Researcher: What is the target, and where is its site?

Modeller: It is the RNA-binding protein KhpA from the Patescibacteria group, possibly just one domain. The site spans helices, neighbouring strands and the C-terminal tail. All structures here are computed, and every verdict on binding comes from a predicted interface score, not a measurement.

Researcher: The target sequence is: MKQVLSYILENILDEGTDFKVEEEEQDGNLAFKIYAPKEQVGKIIGKSGRTINSMKNILKIKAVKENKRVDVQVFEKEA

The starting antibody Fv, numbered sequentially along each chain, is: VH: EVQLVQSGAEVKKPGASVKVSCKASGYNFTEDTIHWVRQAPGQGLEWMGRINPRKGKTNYAQKFQGRVTMTRDTSISTAYMELSRLRSDDTAVYYCARLTLAYWGQGTLVTVSS VL: QSVLTQPPSVSEAPRQRVTISCSGSSSNTEDEYFHWYQQLPGKAPKLLIYYNVLRFAGVSDRFSGSKSGTSASLAISGLQSEDEADYYCAADDYISDSRVFGGGTKLTVL

In silico complex, binder last:
């Protein structure tokens, strides 16, 4: 799931963007935390959250097979 | 698990200074900005400033310029906020917060009384 | 220098829907993101909504956010007594490189 998310981000964000994805799991709940430069955060969110929600939906397909819940969060990365 | 644990309550006299600490755990301290926000009794939230923990660069709200100093010690993952020349209207709960104010410390009550 | 204006209080009956407004007073907030916080009595603020529309982890889908121009709204549906709290909007002011909170809105569930 983390590799899929990183691949999507490489195709959405500007080339060479320094981003990080962290995975956290607790009690079958998976959280993927995206850290990206302030100027790139809007591309991850998309209009009305459409882009980040689409990413979450893609991950849900695999999460259901593993009997897990998934969330995707975005944060600003400090330089 | 991410935590911001602040120093205990303080009582100060007008004219003194106070230094509140905020110890971070559960994440890489140098990768995330620490914000300081205060709240006077019965009042709203007031942003005081922020510090970049990696470089120590600060940005202060205009109201506090010249009275506030924000510092950090990366070796112990701790941020500090010092407010000088205290007045009675500086009585407030002082919070530290991170990740675009997603995670907050428990607050530190500072009482300034004569 | 930016000002975020919220109504001082709102009230509504249980199980109903309420909205809380947040208006920016300057044009430099038009392109900024808004965030919403809940503060229960005696507690630290809790992030509800970030980047205008995103619910933070663990936040009920009864809470939603929206933005139009320099204004943002927090909506709460299915009101419960536990929703009685102060609600704050916040925005980044990239021109002054600072962060601004609204004055807060006290929600009463009647």
């Amino acid at each position: 799931m983390k590799q899929v998310l990183s691949y999507i981000l490489e195709n959405i964000l500007d080339e060479g963007t320094d981003f990080k994805v962290e995975e956290e799991e607790q009690d079958g709940n998976l959280a993927f935390k995206i850290y990206a430069p302030k100027e790139q955060v809007g591309k991850i969110i998309g209009k009305s959250g459409r882009t980040i929600n689409s990413m979450k939906n893609i991950l849900k397909i695999k999460a259901v097979k593993e009997n897990k819940r998934v969330d995707v969060q975005v944060f600003e990365k400090e330089a | 698990e991410v935590q911001l644990v602040q120093s205990g309550a303080e009582v100060k006299k007008p004219g003194a200074s106070v230094k509140v600490s905020c110890k971070a755990s559960g994440y890489n301290f140098t990768e995330d900005t620490i914000h300081w926000v205060r709240q006077a009794p019965g009042q709203g939230l007031e942003w005081m400033g922020r510090i970049n923990p990696r470089k120590g660069k600060t940005n202060y709200a205009q109201k506090f310029q010249g009275r506030v100093t924000m510092t950090r010690d990366t070796s112990i993952s701790t941020a500090y906020m010092e407010l000088s020349r205290l007045r009675s209207d500086d009585t407030a709960v002082y919070y530290c917060a991170r990740l675009t104010l997603a995670y907050w410390g428990q607050g530190t009550l500072v009482t300034v009384s004569s | 220098q930016s000002v975020l204006t919220q109504p001082p209080s709102v009230s509504e009956a249980p199980r109903q829907r309420v909205t809380i407004s947040c208006s920016g007073s300057s044009s430099n907030t038009e392109d900024e993101y808004f965030h919403w916080y809940q503060q229960l009595p005696g507690k630290a603020p809790k992030l509800l909504i970030y980047y205008n529309v995103l619910r933070f982890a663990g936040v009920s889908d009864r809470f939603s956010g929206s933005k139009s121009g320099t204004s943002a709204s927090l909506a709460i549906s299915g009101l419960q007594s536990e929703d009685e709290a102060d609600y704050y909007c916040a925005a980044d002011d990239y021109i002054s490189d600072s962060r601004v909170f609204g004055g807060g809105t006290k929600l009463t569930v009647l």

The first candidate combines heavy T100Q and light Y33W. The threonine grazes target E76, and the tyrosine rests on target I45. What happens?

Modeller: Predicted binding is stronger, making this the incumbent. Heavy Q100 packs against target F75 and E76, while light W33 covers target G42 and I45. Both probably bury more surface, though their contributions cannot be separated.

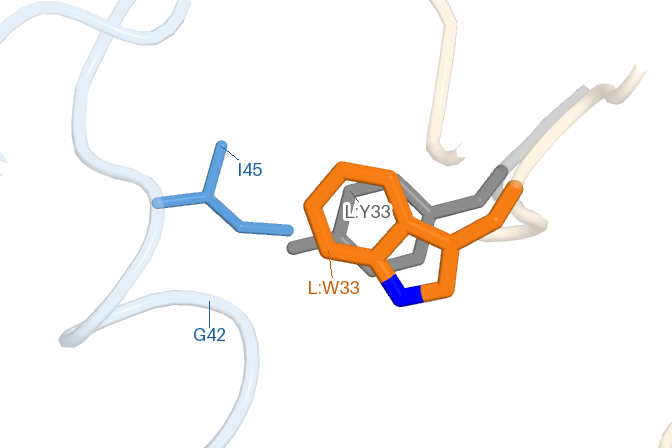
Light Y33W beside target G42 and I45, with the old side chain gray, the new orange and target residues blue. Dashes in these pictures mark polar contacts in a single prediction; some don't hold up in repeat predictions, and the text doesn't count them.

Researcher: What about heavy L99F, where leucine contacts target K33, Y35 and F75?

Modeller: It is expected to hurt, so leucine stays. The ring keeps those partners, but light Y50 loses its packing on target V74, perhaps displaced by the extra bulk.

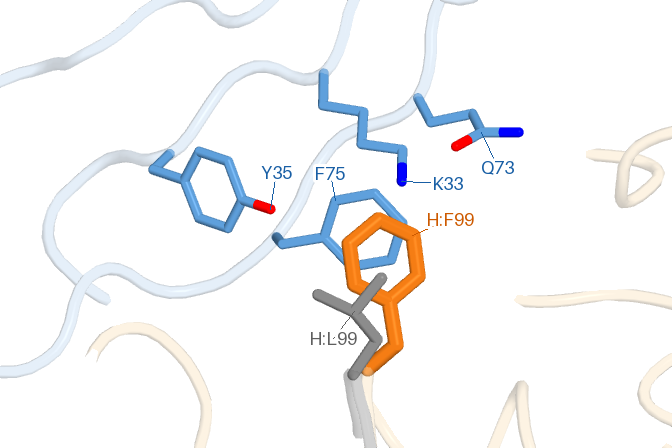
Heavy L99F with target K33, Y35, Q73 and F75.

Researcher: And light V53R with light Y94F? The valine meets target S48; the tyrosine skims target K38.

Modeller: The pair is inferior by the score and is dropped. Arginine still meets target S48, phenylalanine has no stable partner, and light Y50 leaves target V74. Either replacement could be responsible.

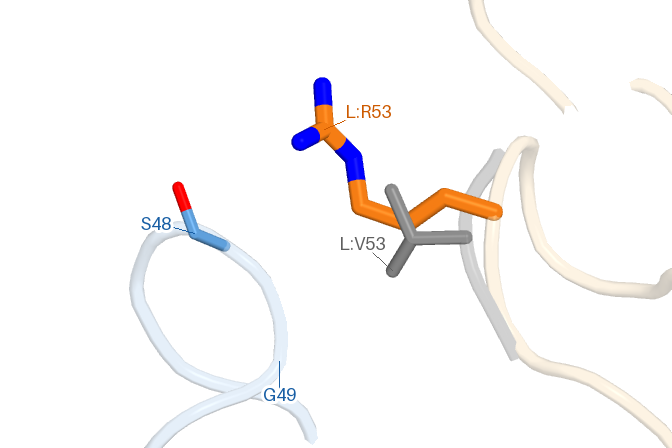
Light V53R near target S48 and G49.

Researcher: Light Y51 lies against target V41, I45 and V74. How does Y51V fare?

Modeller: The predicted effect is strongly negative, and tyrosine stays. No reliable pose emerges. Valine is probably too short to span this hydrophobic patch between helix and strand.

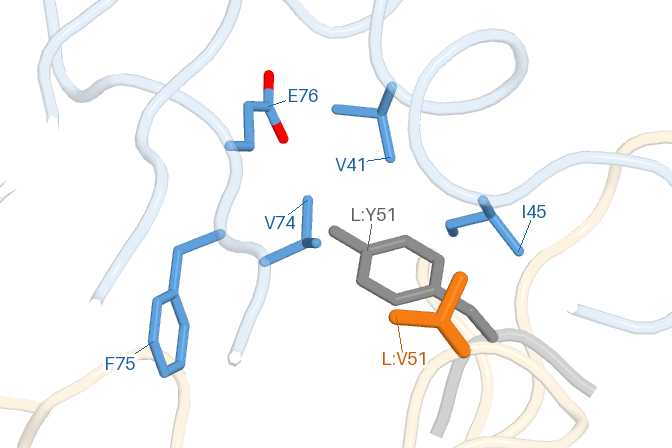
Light Y51V with target V41, I45, V74, F75 and E76.

Researcher: What does light Y94K do, replacing the tyrosine that brushes target K38?

Modeller: It is predicted to improve binding and joins the incumbent. The lysine makes no lasting target contact, so the contacts leave this gain unexplained.

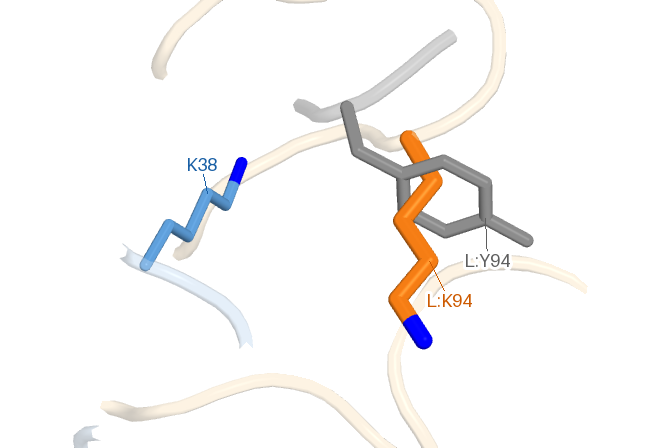
Light Y94K near target K38.

Researcher: Heavy E31 forms a salt bridge with target K20, close to the like-charged target E22. What about E31D?

Modeller: Predicted binding is essentially unchanged, so the incumbent stands. The shorter acid keeps the bridge and avoids target E22, apparently to little benefit.

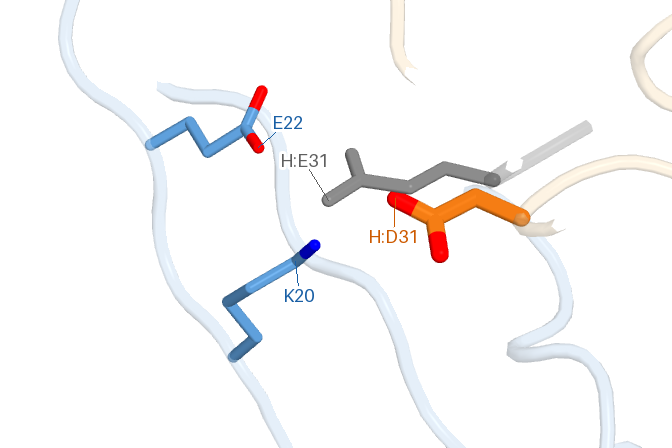
Heavy E31D with target K20 and E22.

Researcher: Neither heavy P53 nor light R99 steadily contacts the target. How do heavy P53A and light R99W do together?

Modeller: The predicted effect is positive, and both carry forward. Neither gains a partner, but light D92 forms a salt bridge with target K38. The benefit may be indirect, through loop shape.

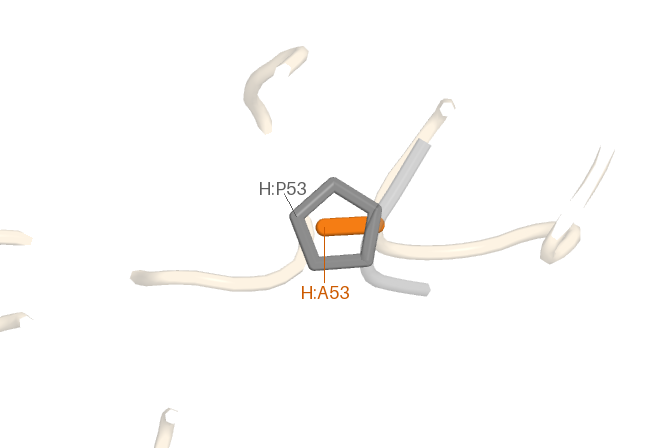
Heavy P53A, with no target residue close enough to draw.

Researcher: What of light L54F with light D92Y? The leucine packs against target I45 and I52; the aspartate holds that bridge, near target E76.

Modeller: They are expected to hurt badly and are discarded. Without a trustworthy pose, the cause is unclear; two added rings might crowd the interface.

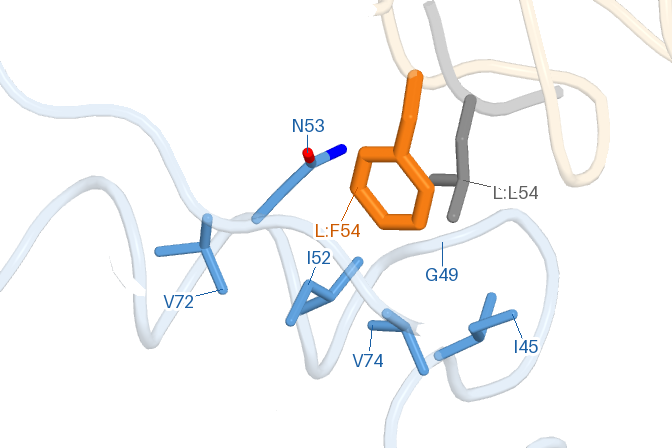
Light L54F amid target I45, G49, I52, N53, V72 and V74.

Researcher: And heavy T33R with light Y51I? The threonine hydrogen-bonds to target E78. The tyrosine covers its hydrophobic patch and hydrogen-bonds to target E76.

Modeller: Predicted binding is much weaker; the incumbent remains. Arginine forms a salt bridge with target E78, but isoleucine misses target V41 and E76. The pose shifts, and light W33 leaves the helix. As with valine, losing the tyrosine is a likely cause, though arginine may contribute.

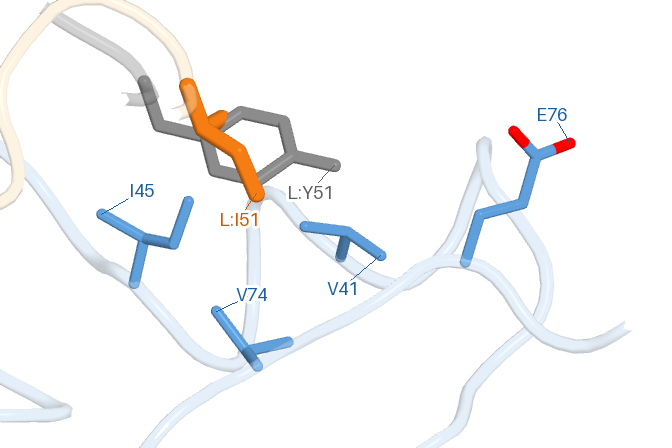
Light Y51I with target V41, I45, V74 and E76.

Researcher: Another candidate combines heavy E31D and T33S with light D97Y and S98L. The heavy residues engage target K20 and E78 respectively; the light ones lack steady contacts. The result?

Modeller: It is superior by the score and becomes the incumbent. Heavy D31 trades target K20 for a backbone hydrogen bond with target E78, and heavy S33 keeps its hydrogen bond. Heavy R50, N52 and R54 also gain contacts with that glutamate. Light Y97 packs against target K38, while light L98 has no partner. A closer grip on the tail plausibly helps, but no single replacement can take credit.

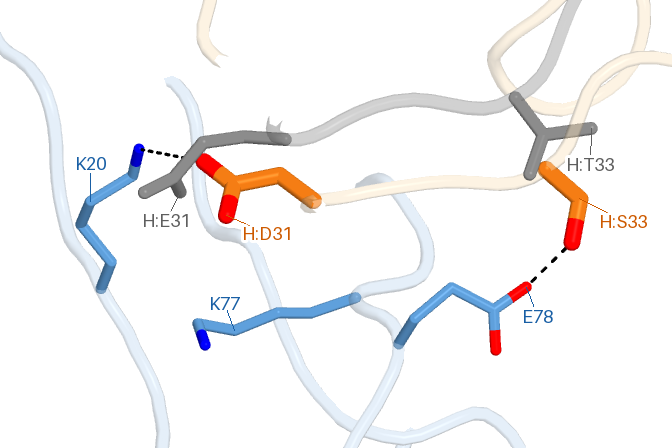
Heavy E31D and T33S with target K20, K77 and E78.

Researcher: Heavy Q100 now hydrogen-bonds to both the backbone and side chain of target E76. What does Q100K do?

Modeller: It is predicted to impair binding severely, so glutamine stays. Lysine gains a salt bridge with target E76 but loses the backbone bond and approaches the positive target K38. A neutral amide, able to donate and accept hydrogen bonds, seems better suited between these charges.

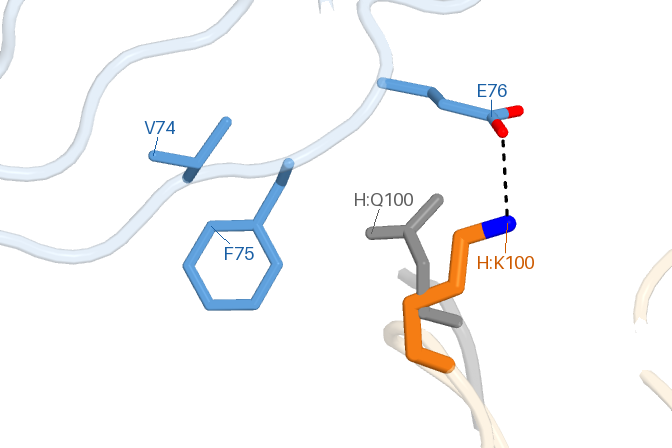
Heavy Q100K with target V74, F75 and E76.

Researcher: How about heavy D31E with light L54Y? The aspartate bonds to target E78 through its backbone, and the leucine now rests on target V74.

Modeller: The predicted effect is neutral, and neither is kept. Glutamate regains target K20. Tyrosine packs against target I52, V72 and Q73, bonding to the V72 backbone, but light R55 and A57 lose their bonds to target Q73. Gains and losses may cancel.

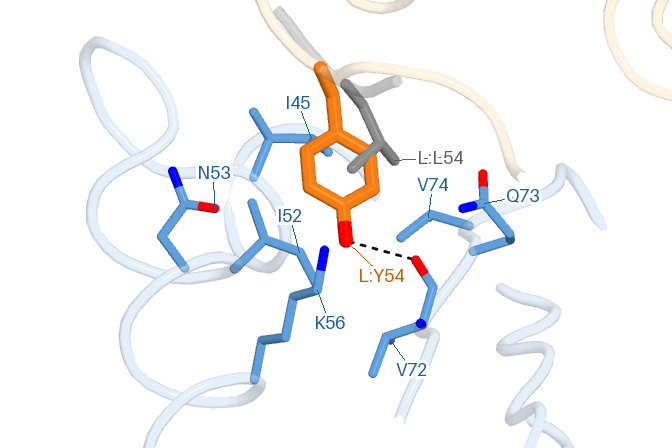
Light L54Y amid target I45, I52, N53, K56, V72, Q73 and V74.

Researcher: Light D92 still pairs with target K38 beside target E76. What happens with D92S?

Modeller: The candidate is level by the score, so aspartate stays. Serine makes no steady contact, but the backbones of light D93 and S96 bond to target K38. These bonds, and relief from charge repulsion, may offset the lost bridge.

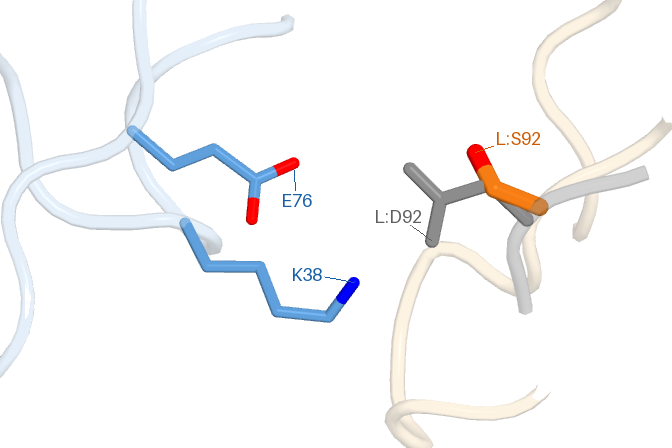
Light D92S with target K38 and E76.

Researcher: Consider heavy S33K, R54W and K55I with light W33V. The serine and arginine bond to target E78, the lysine grazes target A79, and the tryptophan covers target V41, G42 and I45.

Modeller: That candidate is far inferior by the score and is set aside. The new lysine pairs with target E78, but heavy R50 loses its own bridge, and the other replacements make no stable contact. Uncovering the helix and disturbing the tail may both matter.

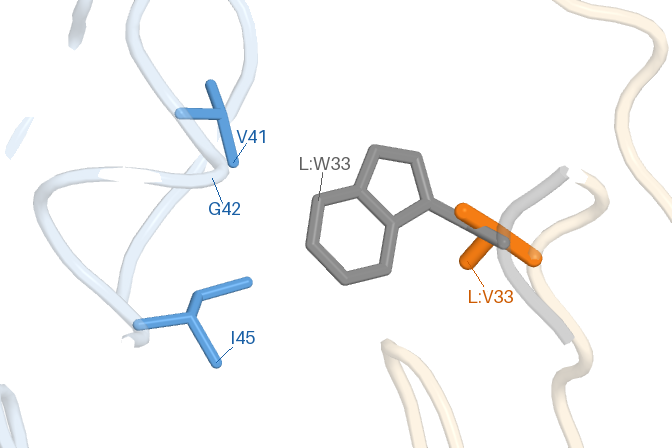
Light W33V with target V41, G42 and I45.

Researcher: And heavy D31N and L99P with light Y50N and R55F? The aspartate bonds to target E78, and the leucine touches target F75. The tyrosine, a framework residue, engages target Q73, V74 and F75; the arginine's backbone bonds to target Q73.

Modeller: The predicted effect is sharply negative; none carries forward. Heavy N31 bonds to target E22 and proline retains target F75, but both light replacements only skim the strand. Light Y51 and A57 lose hydrogen bonds too. A loosened hold on the strand is a plausible cause.

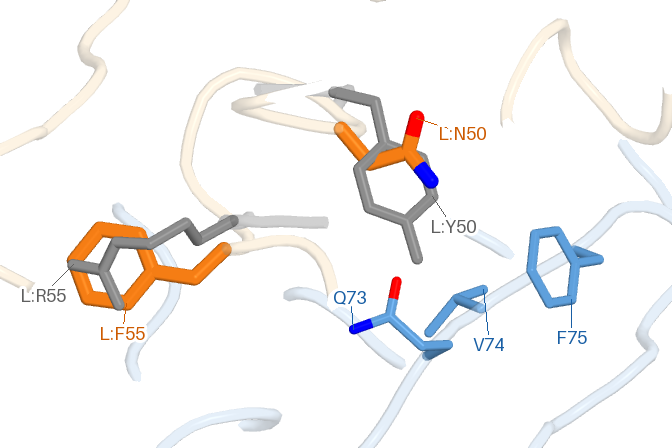
Light Y50N and R55F with target Q73, V74 and F75.

Researcher: What about heavy T30S, where threonine has no steady target contact?

Modeller: Predicted binding is about the same, and threonine stays. Serine also lacks a partner, and heavy R54 loses its bond to target E78 at no evident cost.

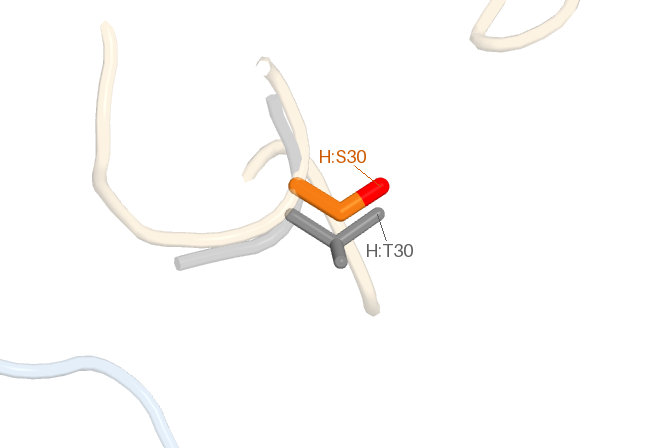
Heavy T30S, with no target residue close enough to draw.

Researcher: How does heavy R54K fare with light W33E, Y50L and Y51K? The arginine bonds to target E78, and the three rings cover the helix and strand.

Modeller: The combination is predicted to impair binding greatly and is dropped. No dependable pose appears. Removing three rings and placing charges against hydrophobic surface probably undermines the interface.

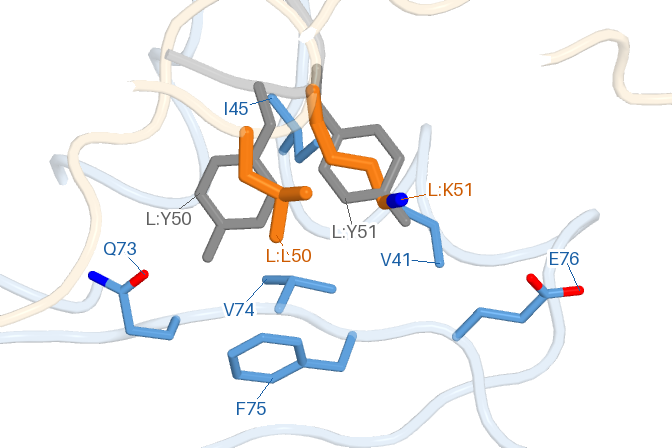
Light Y51K and Y50L with target V41, I45, Q73, V74, F75 and E76.

Researcher: And heavy N52D with heavy Y103E? The asparagine hydrogen-bonds to target E78; the tyrosine brushes target K33 and F75.

Modeller: Predicted binding is weaker, so the incumbent holds. Aspartate puts a negative charge beside target E78, the new glutamate finds no partner, and light Y50 loses target Q73 and F75. Repulsion probably contributes.

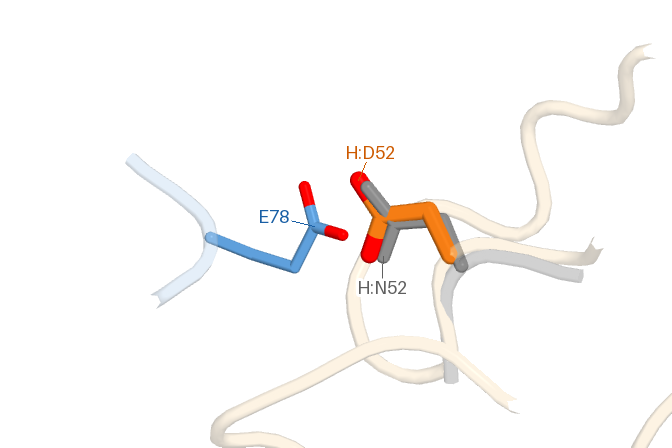
Heavy N52D beside target E78.

Researcher: Which design is best overall?

Modeller: The incumbent, carrying heavy E31D, T33S, P53A and T100Q with light Y33W, Y94K, D97Y, S98L and R99W. Its interface is confidently modelled, and predicted binding is far stronger than at the start.

Its sequence is: VH: EVQLVQSGAEVKKPGASVKVSCKASGYNFTDDSIHWVRQAPGQGLEWMGRINARKGKTNYAQKFQGRVTMTRDTSISTAYMELSRLRSDDTAVYYCARLQLAYWGQGTLVTVSS VL: QSVLTQPPSVSEAPRQRVTISCSGSSSNTEDEWFHWYQQLPGKAPKLLIYYNVLRFAGVSDRFSGSKSGTSASLAISGLQSEDEADYYCAADDKISYLWVFGGGTKLTVL

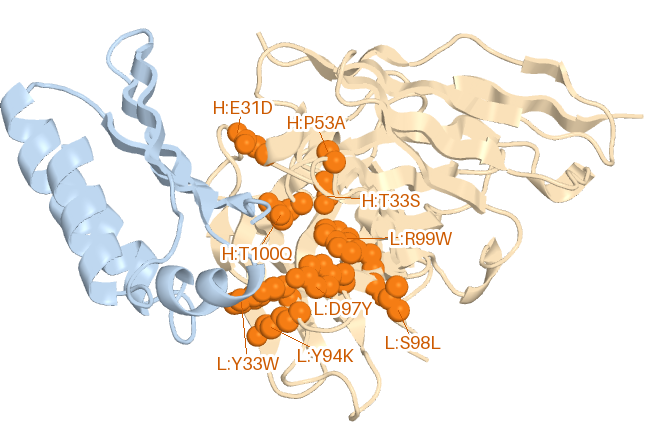
The final complex, target pale blue and binder pale orange, with side chains differing from the start as orange spheres.

Researcher: What does this target want from a binder?

Modeller: The predictions favor large aromatics at light 33 and 51 over the patch formed by target V41, G42, I45 and V74, with light Y50 and heavy L99 along the strand at target F75. They favor glutamine at heavy 100 for target E76, and heavy S33, R50 and N52 around target E78. Heavy 30 and 31 and light 92 tolerate some change.

They argue against shrinking the light-chain rings, enlarging heavy L99 to phenylalanine, or placing an acid beside target E78. Nor is a new salt bridge enough: candidates that put a positive side chain at heavy 33 or 100 gain one, yet their predicted binding is much weaker.